Researcher: A tyrosine stands on a helix at this site, near a strand carrying a phenylalanine. The target is a DUF3168 domain-containing protein from Myroides, and the design is a 94-residue minibinder.

Target sequence: MREVSEMLYKYFTSSEVFKKEMEEKLFPIYASEAKEFPFAVYNIGEVPYLTKDARSFPITLSLCYQPESYLSAIDFADKMKELVEEMDNAEWMSSQTVFDDESQYMYVNINFNVIQ

Starting binder sequence: SSEVRQRAIARLEPLKRRLRAVHDAGGASDAEYLRLFREVYERARPALREARAEGLGLEEHYREVLDVARKHGVETAATVFMSFLAYFQRELAQ

Folding the sequences together gives this model.
């Protein structure tokens, strides 16, 4: 769990594509700090199945945007798919665009697995 | 903000809820979504005009919703339209 979290942080915050859009604003979902848009949060889910020699860690990476920035959100989500597909030991699963009624903000969930 | 702007904010709220309801229910066809987008546009337009908020660019935003529908699918376009309406409400509240 901690190793996956550290790997994700290093991978994305070292990418020039990610830094251009998000700087180093990648946070674990439990971080309580106020955040300036746009930013990204990640959650490492419970391992849904153990294989004999490997574990699959389900990741949700949420790209968080103010409502007027929808084009940036969907454009950057396309770039994030490329970054995930370039990651060693990762498997792209899905993405979805969400408008959150409570916050009135838009975000894109990027779902992928990390195999370690 | 004026009473006219607050009335416009209130008129946009059911449009957002309708987009949300169709999106969350699932199963709507592309044609059903496109009809909904047109209806939302047509109902939002007089609200913004009455508030003298044409400068927020509703028509341009509506055309972008249609473009998103073609490129990324109608469900994504629905969330984008909800996001635009929320933006308009925020600007009207200032």
């Amino acid at each position: 769990m901690r190793e996956v979290s550290e790997m994700l942080y290093k991978y994305f915050t070292s990418s020039e594509v990610f830094k251009k859009e998000m700087e180093e604003k990648l946070f674990p979902i439990y971080a309580s700090e106020a955040k300036e848009f746009p930013f990204a949060v990640y959650n490492i889910g419970e391992v849904p199945y153990l294989t004999k020699d490997a574990r699959s860690f389900p990741i949700t990476l949420s790209l968080c945007y103010q409502p007027e920035s929808y084009l940036s959100a969907i454009d950057f989500a396309d770039k994030m798919k490329e970054l995930v597909e370039e990651m060693d030991n990762a498997e792209w699963m899905s993405s979805q665009t969400v408008f959150d009624d409570e916050s009135q903000y838009m975000y894109v969930n990027i779902n992928f697995n990390v195999i370690q | 903000s004026s009473e006219v702007r607050q009335r416009a904010i209130a008129r946009l709220e059911p449009l957002k809820r309708r987009l949300r309801a169709v999106h969350d229910a699932g199963g709507a066809s592309d044609a059903e979504y496109l009809r909904l987008f047109r209806e939302v546009y047509e109902r939002a337009r007089p609200a913004l005009r009455e508030a003298r908020a044409e400068g927020l660019g509703l028509e341009e935003h509506y055309r972008e919703v249609l473009d998103v529908a073609r490129k990324h699918g109608v469900e994504t376009a629905a969330t984008v339209f909800m996001s635009f309406l929320a933006y308009f409400q925020r600007e009207l509240a200032q």

Modeller: Every complex discussed here is a computed model, so the binding outcomes drawn from them are predictions rather than measurements. Each step is compared with the parent, meaning the best design up to that point.

Researcher: What does K16M/E64L do, on binder helices 1 and 3?

Modeller: The pair is predicted to bind worse. In the parent, Lys16 hydrogen-bonds to target Gln104, and Glu64 rests against target Tyr70. The variant cannot be placed reliably on the target. Methionine cannot replace lysine's hydrogen bond, which may matter, but either substitution could be responsible.

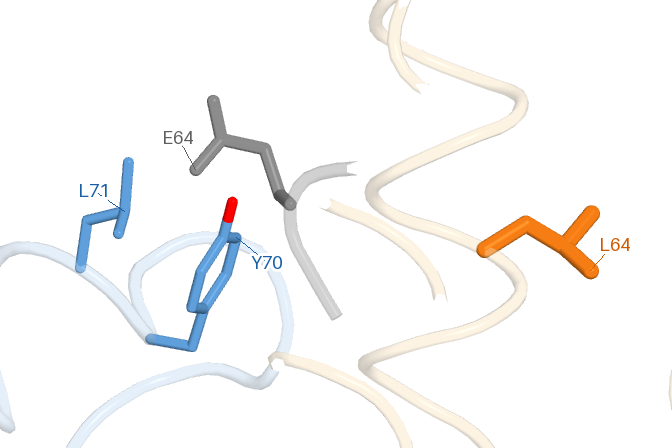
E64L is shown near target Tyr70 and Leu71, with the variant laid onto the parent's pose, the old side chain gray, the new one orange and target residues blue. The close-ups each come from a single predicted structure, whose polar contacts are dashed; the description keeps to bonds found in a majority of the models.

Researcher: And S83T, on helix 4?

Modeller: It is computed to be unfavorable. Ser83 sits against target Pro67 and hydrogen-bonds to its backbone. Threonine keeps the hydroxyl, yet the binding geometry becomes uncertain, suggesting little room for its extra methyl group.

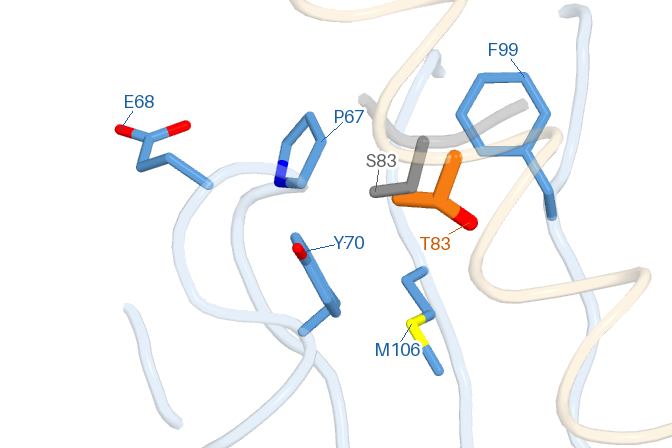
S83T is shown with target Pro67, Glu68, Tyr70, Phe99 and Met106.

Researcher: What about its neighbor, with F84L?

Modeller: That variant is expected to be a much stronger binder and becomes the parent. Leucine touches target Tyr70, as phenylalanine does. Elsewhere, binder His61 gains a hydrogen bond to that tyrosine, and binder Thr79 reaches target Val98. The smaller hydrophobic side chain probably lets the helices settle more closely around the tyrosine.

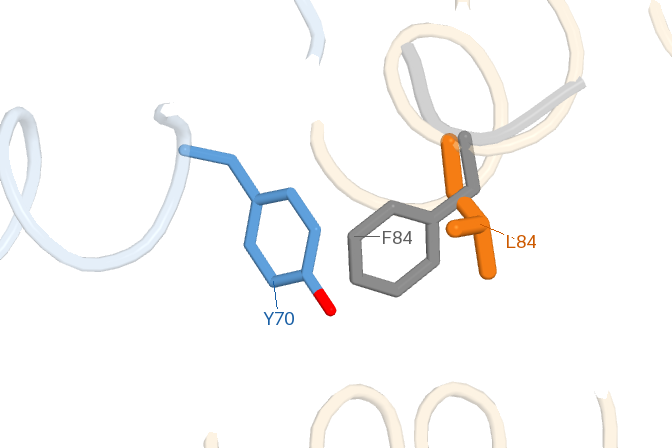
F84L is shown beside target Tyr70.

Researcher: How does V65I fare on helix 3?

Modeller: Predicted binding is essentially unchanged, so the parent keeps valine. Neither side chain makes a lasting contact with the target. Binder Thr79 loses its contact with target Val98, and binder Arg90 its contact with target Pro67, at no evident cost.

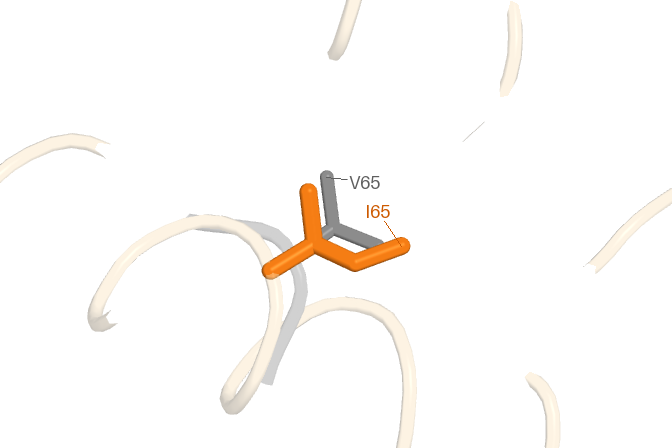
V65I is shown with no target residue close enough to be drawn.

Researcher: What happens with R90L, toward the end of helix 4?

Modeller: The modelled interface deteriorates. Arg90 lies against target Pro67 and forms a salt bridge with target Glu68. Leucine preserves the proline contact but has no charge to pair with the glutamate, which is the likely cost. Binder Thr79 also slips away from target Val98.

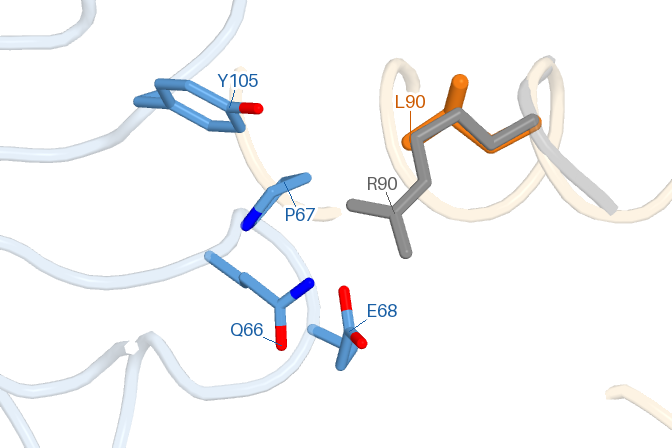
R90L is shown with target Gln66, Pro67, Glu68 and Tyr105.

Researcher: And R20K, on helix 1?

Modeller: This is expected to be a weaker binder. Arg20 hydrogen-bonds to the backbone of target Phe99 and makes a salt bridge with target Asp101, whereas lysine merely touches the aspartate. Binder Arg90 also leaves target Pro67. Positive charge alone seems insufficient: arginine's longer reach and broad guanidinium group can serve both partners at once.

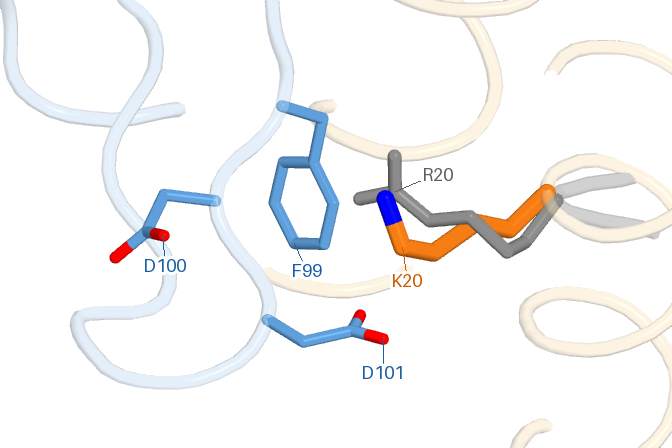
R20K is shown with target Phe99, Asp100 and Asp101.

Researcher: Back at position 84, what does L84Y give?

Modeller: It is predicted to bind far worse. Leu84 fits against target Tyr70, but with tyrosine in its place no dependable complex emerges. Leucine outperforms both aromatic residues tried here, so a large, rigid ring probably crowds this spot.

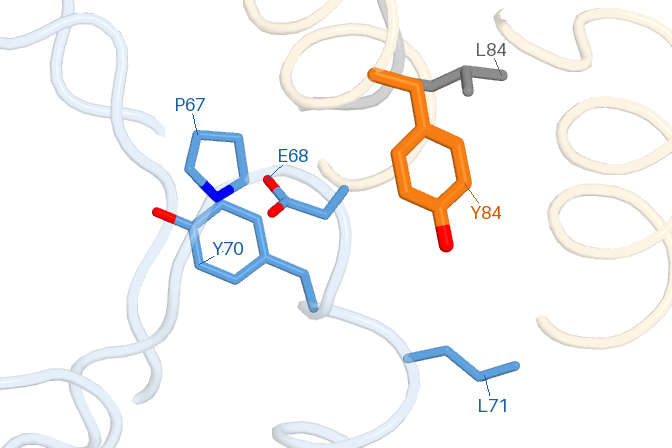
L84Y is shown with target Pro67, Glu68, Tyr70 and Leu71.

Researcher: What about the charge reversal E64K, on helix 3?

Modeller: The modelled interface improves, and E64K joins F84L in the parent. Before this step, Glu64 hydrogen-bonds to target Tyr70 and touches target Leu71. Lysine gives up that bond and lies against both residues, while binder Thr79 loses target Val98. Lysine's long hydrocarbon stem may suit this nonpolar patch. Its charge may also suit a generally acidic target, although no new salt bridge appears.

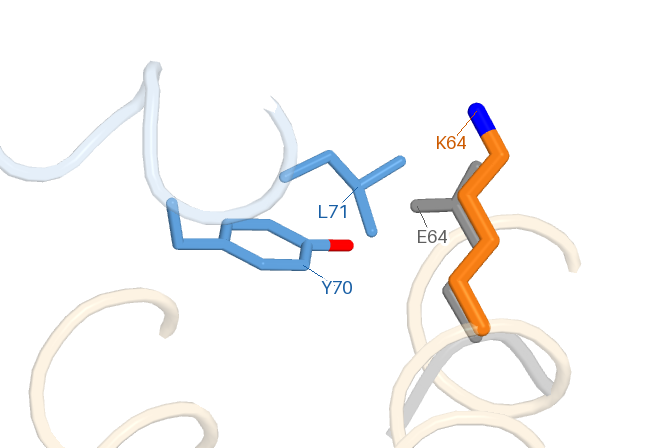
E64K is shown beside target Tyr70 and Leu71.

Researcher: And K64R at the same position?

Modeller: That is computed to be strongly unfavorable. Arginine keeps the contact with target Leu71 but loses Tyr70. On helix 4, Thr79 picks up target Val98 and Phe99, while Thr76 loses target Thr97. The bulkier tip may shift the binder, but these contacts do not readily explain so large a drop.

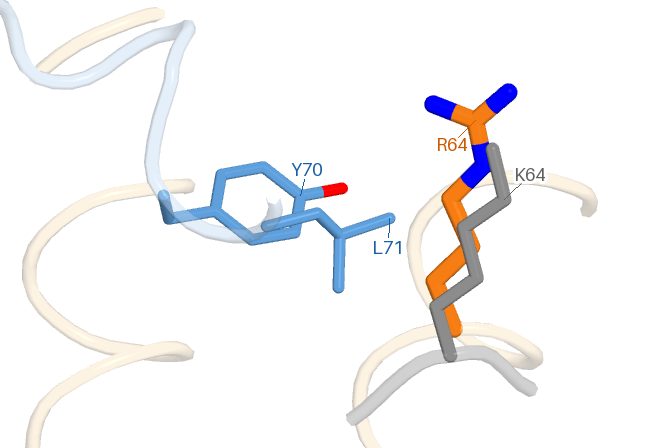
K64R is shown beside target Tyr70 and Leu71.

Researcher: How does A86R compare, on helix 4?

Modeller: It is predicted to bind about as well as the parent and is not carried forward. Ala86 touches target Phe99, and arginine extends to target Pro67 and Gln104 as well. Binder Thr79 and Leu84 gain contacts with target Val98 and Tyr70 respectively, but binder Ser83 no longer nestles against the proline. A wider set of contacts need not mean a better interface.

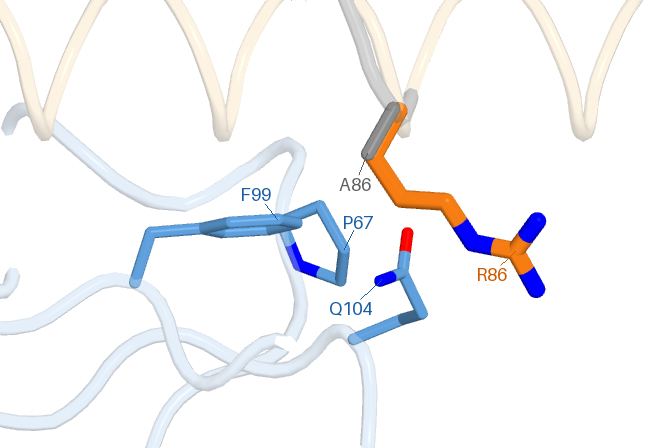
A86R is shown with target Pro67, Phe99 and Gln104.

Researcher: What comes of A86Y/Y87R?

Modeller: The result is expected to be a much weaker binder. In the parent, Ala86 meets target Phe99, and Tyr87 covers target Pro67 and Glu68. The variant finds no convincing docked arrangement. A rigid ring at 86 could crowd the interface, or removing the ring at 87 could uncover the target loop, and this step cannot separate the two.

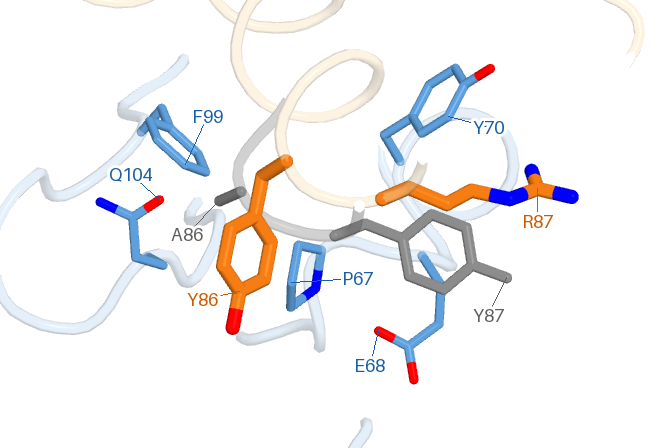
A86Y/Y87R is shown with target Pro67, Glu68, Tyr70, Phe99 and Gln104.

Researcher: And H61D, on helix 3?

Modeller: The modelled interface deteriorates sharply. His61 both hydrogen-bonds to target Tyr70 and leans against it, while aspartate keeps only the hydrogen bond. The ring's contact surface therefore seems important, and a carboxylate may also be costly to shield from water here.

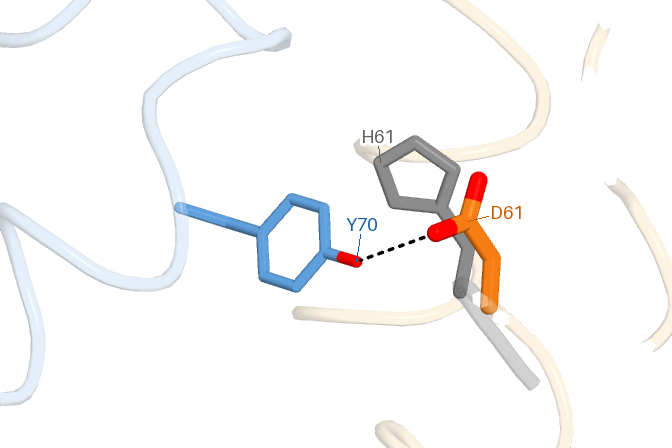
H61D is shown beside target Tyr70.

Researcher: What does V80F do on helix 4?

Modeller: It is predicted to bind much worse. Val80 tucks against Tyr70 and Ile74 on the target helix. With phenylalanine, the binder's position is unresolved, plausibly because the ring is too large for that space.

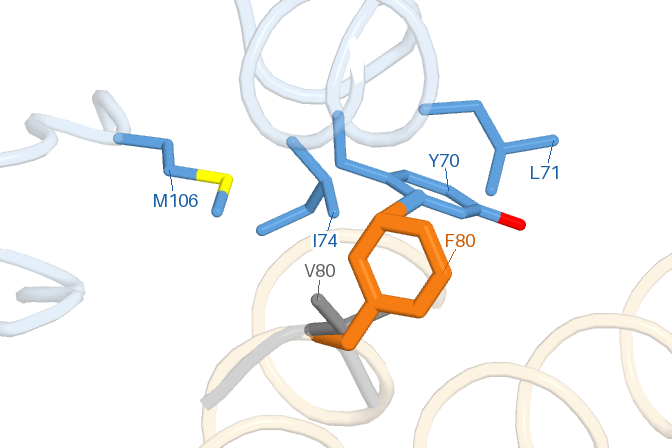
V80F is shown with target Tyr70, Leu71, Ile74 and Met106.

Researcher: How about H72F/S83L, across helices 3 and 4?

Modeller: Together they are computed to be highly unfavorable. His72 touches target Ile74, while Ser83 bonds to the backbone of target Pro67 and is flanked by target Phe99 and Met106. The variant yields no trustworthy binding mode. Leucine adds bulk and removes the hydroxyl, which fits the crowding suggested by S83T, but H72F may contribute too.

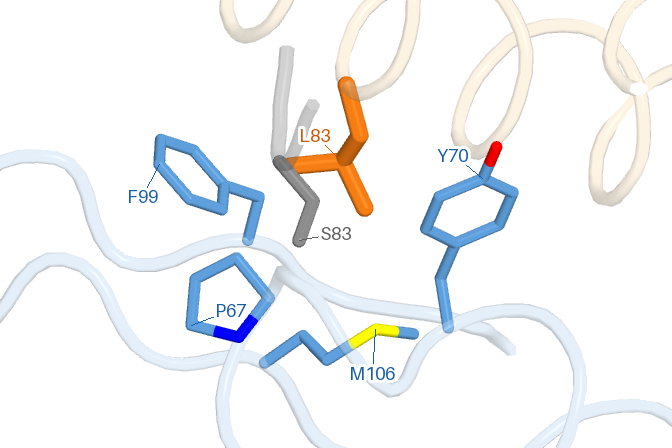
S83L is shown with target Pro67, Tyr70, Phe99 and Met106.

Researcher: And T79V/V80A, side by side on helix 4?

Modeller: This pair is predicted to bind better, and both substitutions enter the parent. Where Thr79 touches only target Thr97, the similarly shaped but nonpolar valine spans Thr97, Val98 and Phe99 along the strand. Ala80 keeps target Tyr70 and gives up Ile74, which binder Val68 and Thr76 now contact. Binder Leu84 also regains target Tyr70. Valine may suit the strand while alanine lets the helices draw closer, though neither can be credited alone.

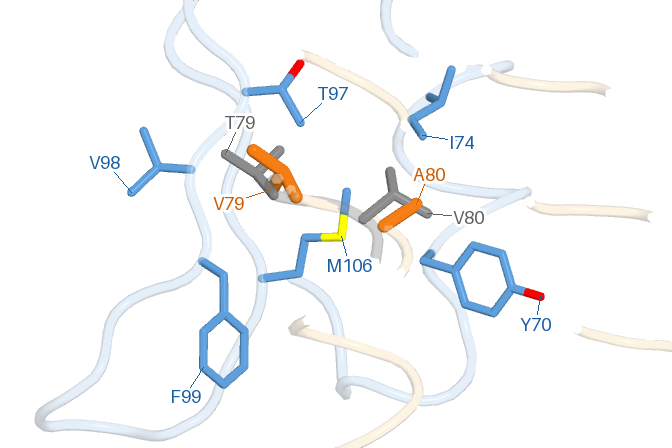
T79V/V80A is shown with target Tyr70, Ile74, Thr97, Val98, Phe99 and Met106.

Researcher: What about H72F/A86G?

Modeller: That variant is expected to be a far weaker binder. The parent's His72 and Ala86 meet target Ile74 and Phe99 respectively, and the new complex is too uncertain to assign contacts. Glycine removes a contacting methyl group and tends to destabilize helices. H72F is also suspect, being shared by two unfavorable pairs, but no step isolates it.

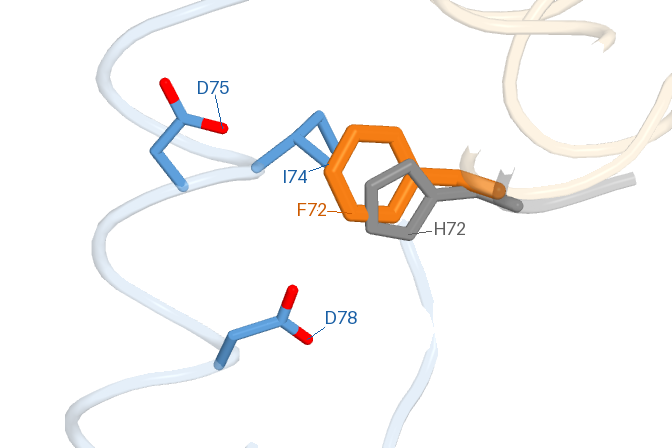
H72F is shown with target Ile74, Asp75 and Asp78.

Researcher: Which design is best overall?

Modeller: The one carrying E64K/T79V/V80A/F84L. It is predicted to bind far better than the start, and its interface is modelled with confidence.

Final binder sequence: SSEVRQRAIARLEPLKRRLRAVHDAGGASDAEYLRLFREVYERARPALREARAEGLGLEEHYRKVLDVARKHGVETAAVAFMSLLAYFQRELAQ

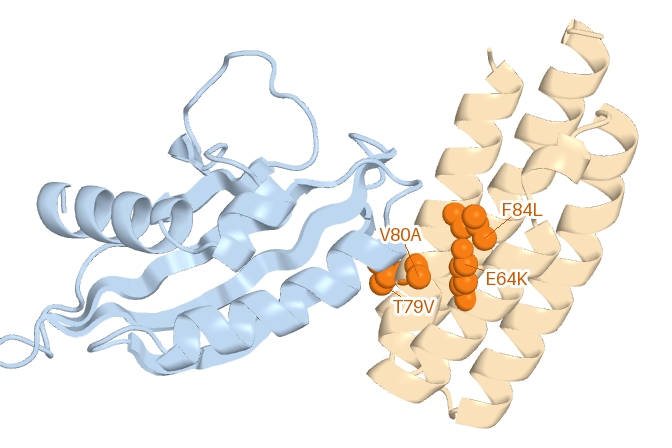
The whole final complex is shown with the target pale blue, the binder pale orange and the side chains that differ from the start as orange spheres.

Researcher: So what does this target want from a binder?

Modeller: The predictions favor a close, uncrowded fit around target Tyr70, with histidine at binder position 61 for both contact surface and a hydrogen bond, leucine at 84 and a small side chain at 80. Further along the target helix, binder Lys64 covers Leu71, and binder Val68, His72 and Thr76 gather around Ile74.

Against the target strand, they favor valine at 79, as seen alongside Ala80, with binder Met82 and Ala86 beside target Phe99. Small, polar Ser83 bonds to the backbone of target Pro67, and binder Tyr87 lays its ring over that loop. Basic binder residues supply the other polar links: Lys16 to target Gln104, Arg20 to target Asp101 and the Phe99 backbone, and Arg90 to target Glu68.

The predictions argue against aromatic rings at 80 or 84, extra bulk at 83, aspartate at 61 and leucine at 90. The substitutions at 72 and 87, and glycine or tyrosine at 86, warrant caution, though that evidence comes only from pairs. Lysine and arginine are not interchangeable either, since the models prefer arginine at 20 and lysine at 64.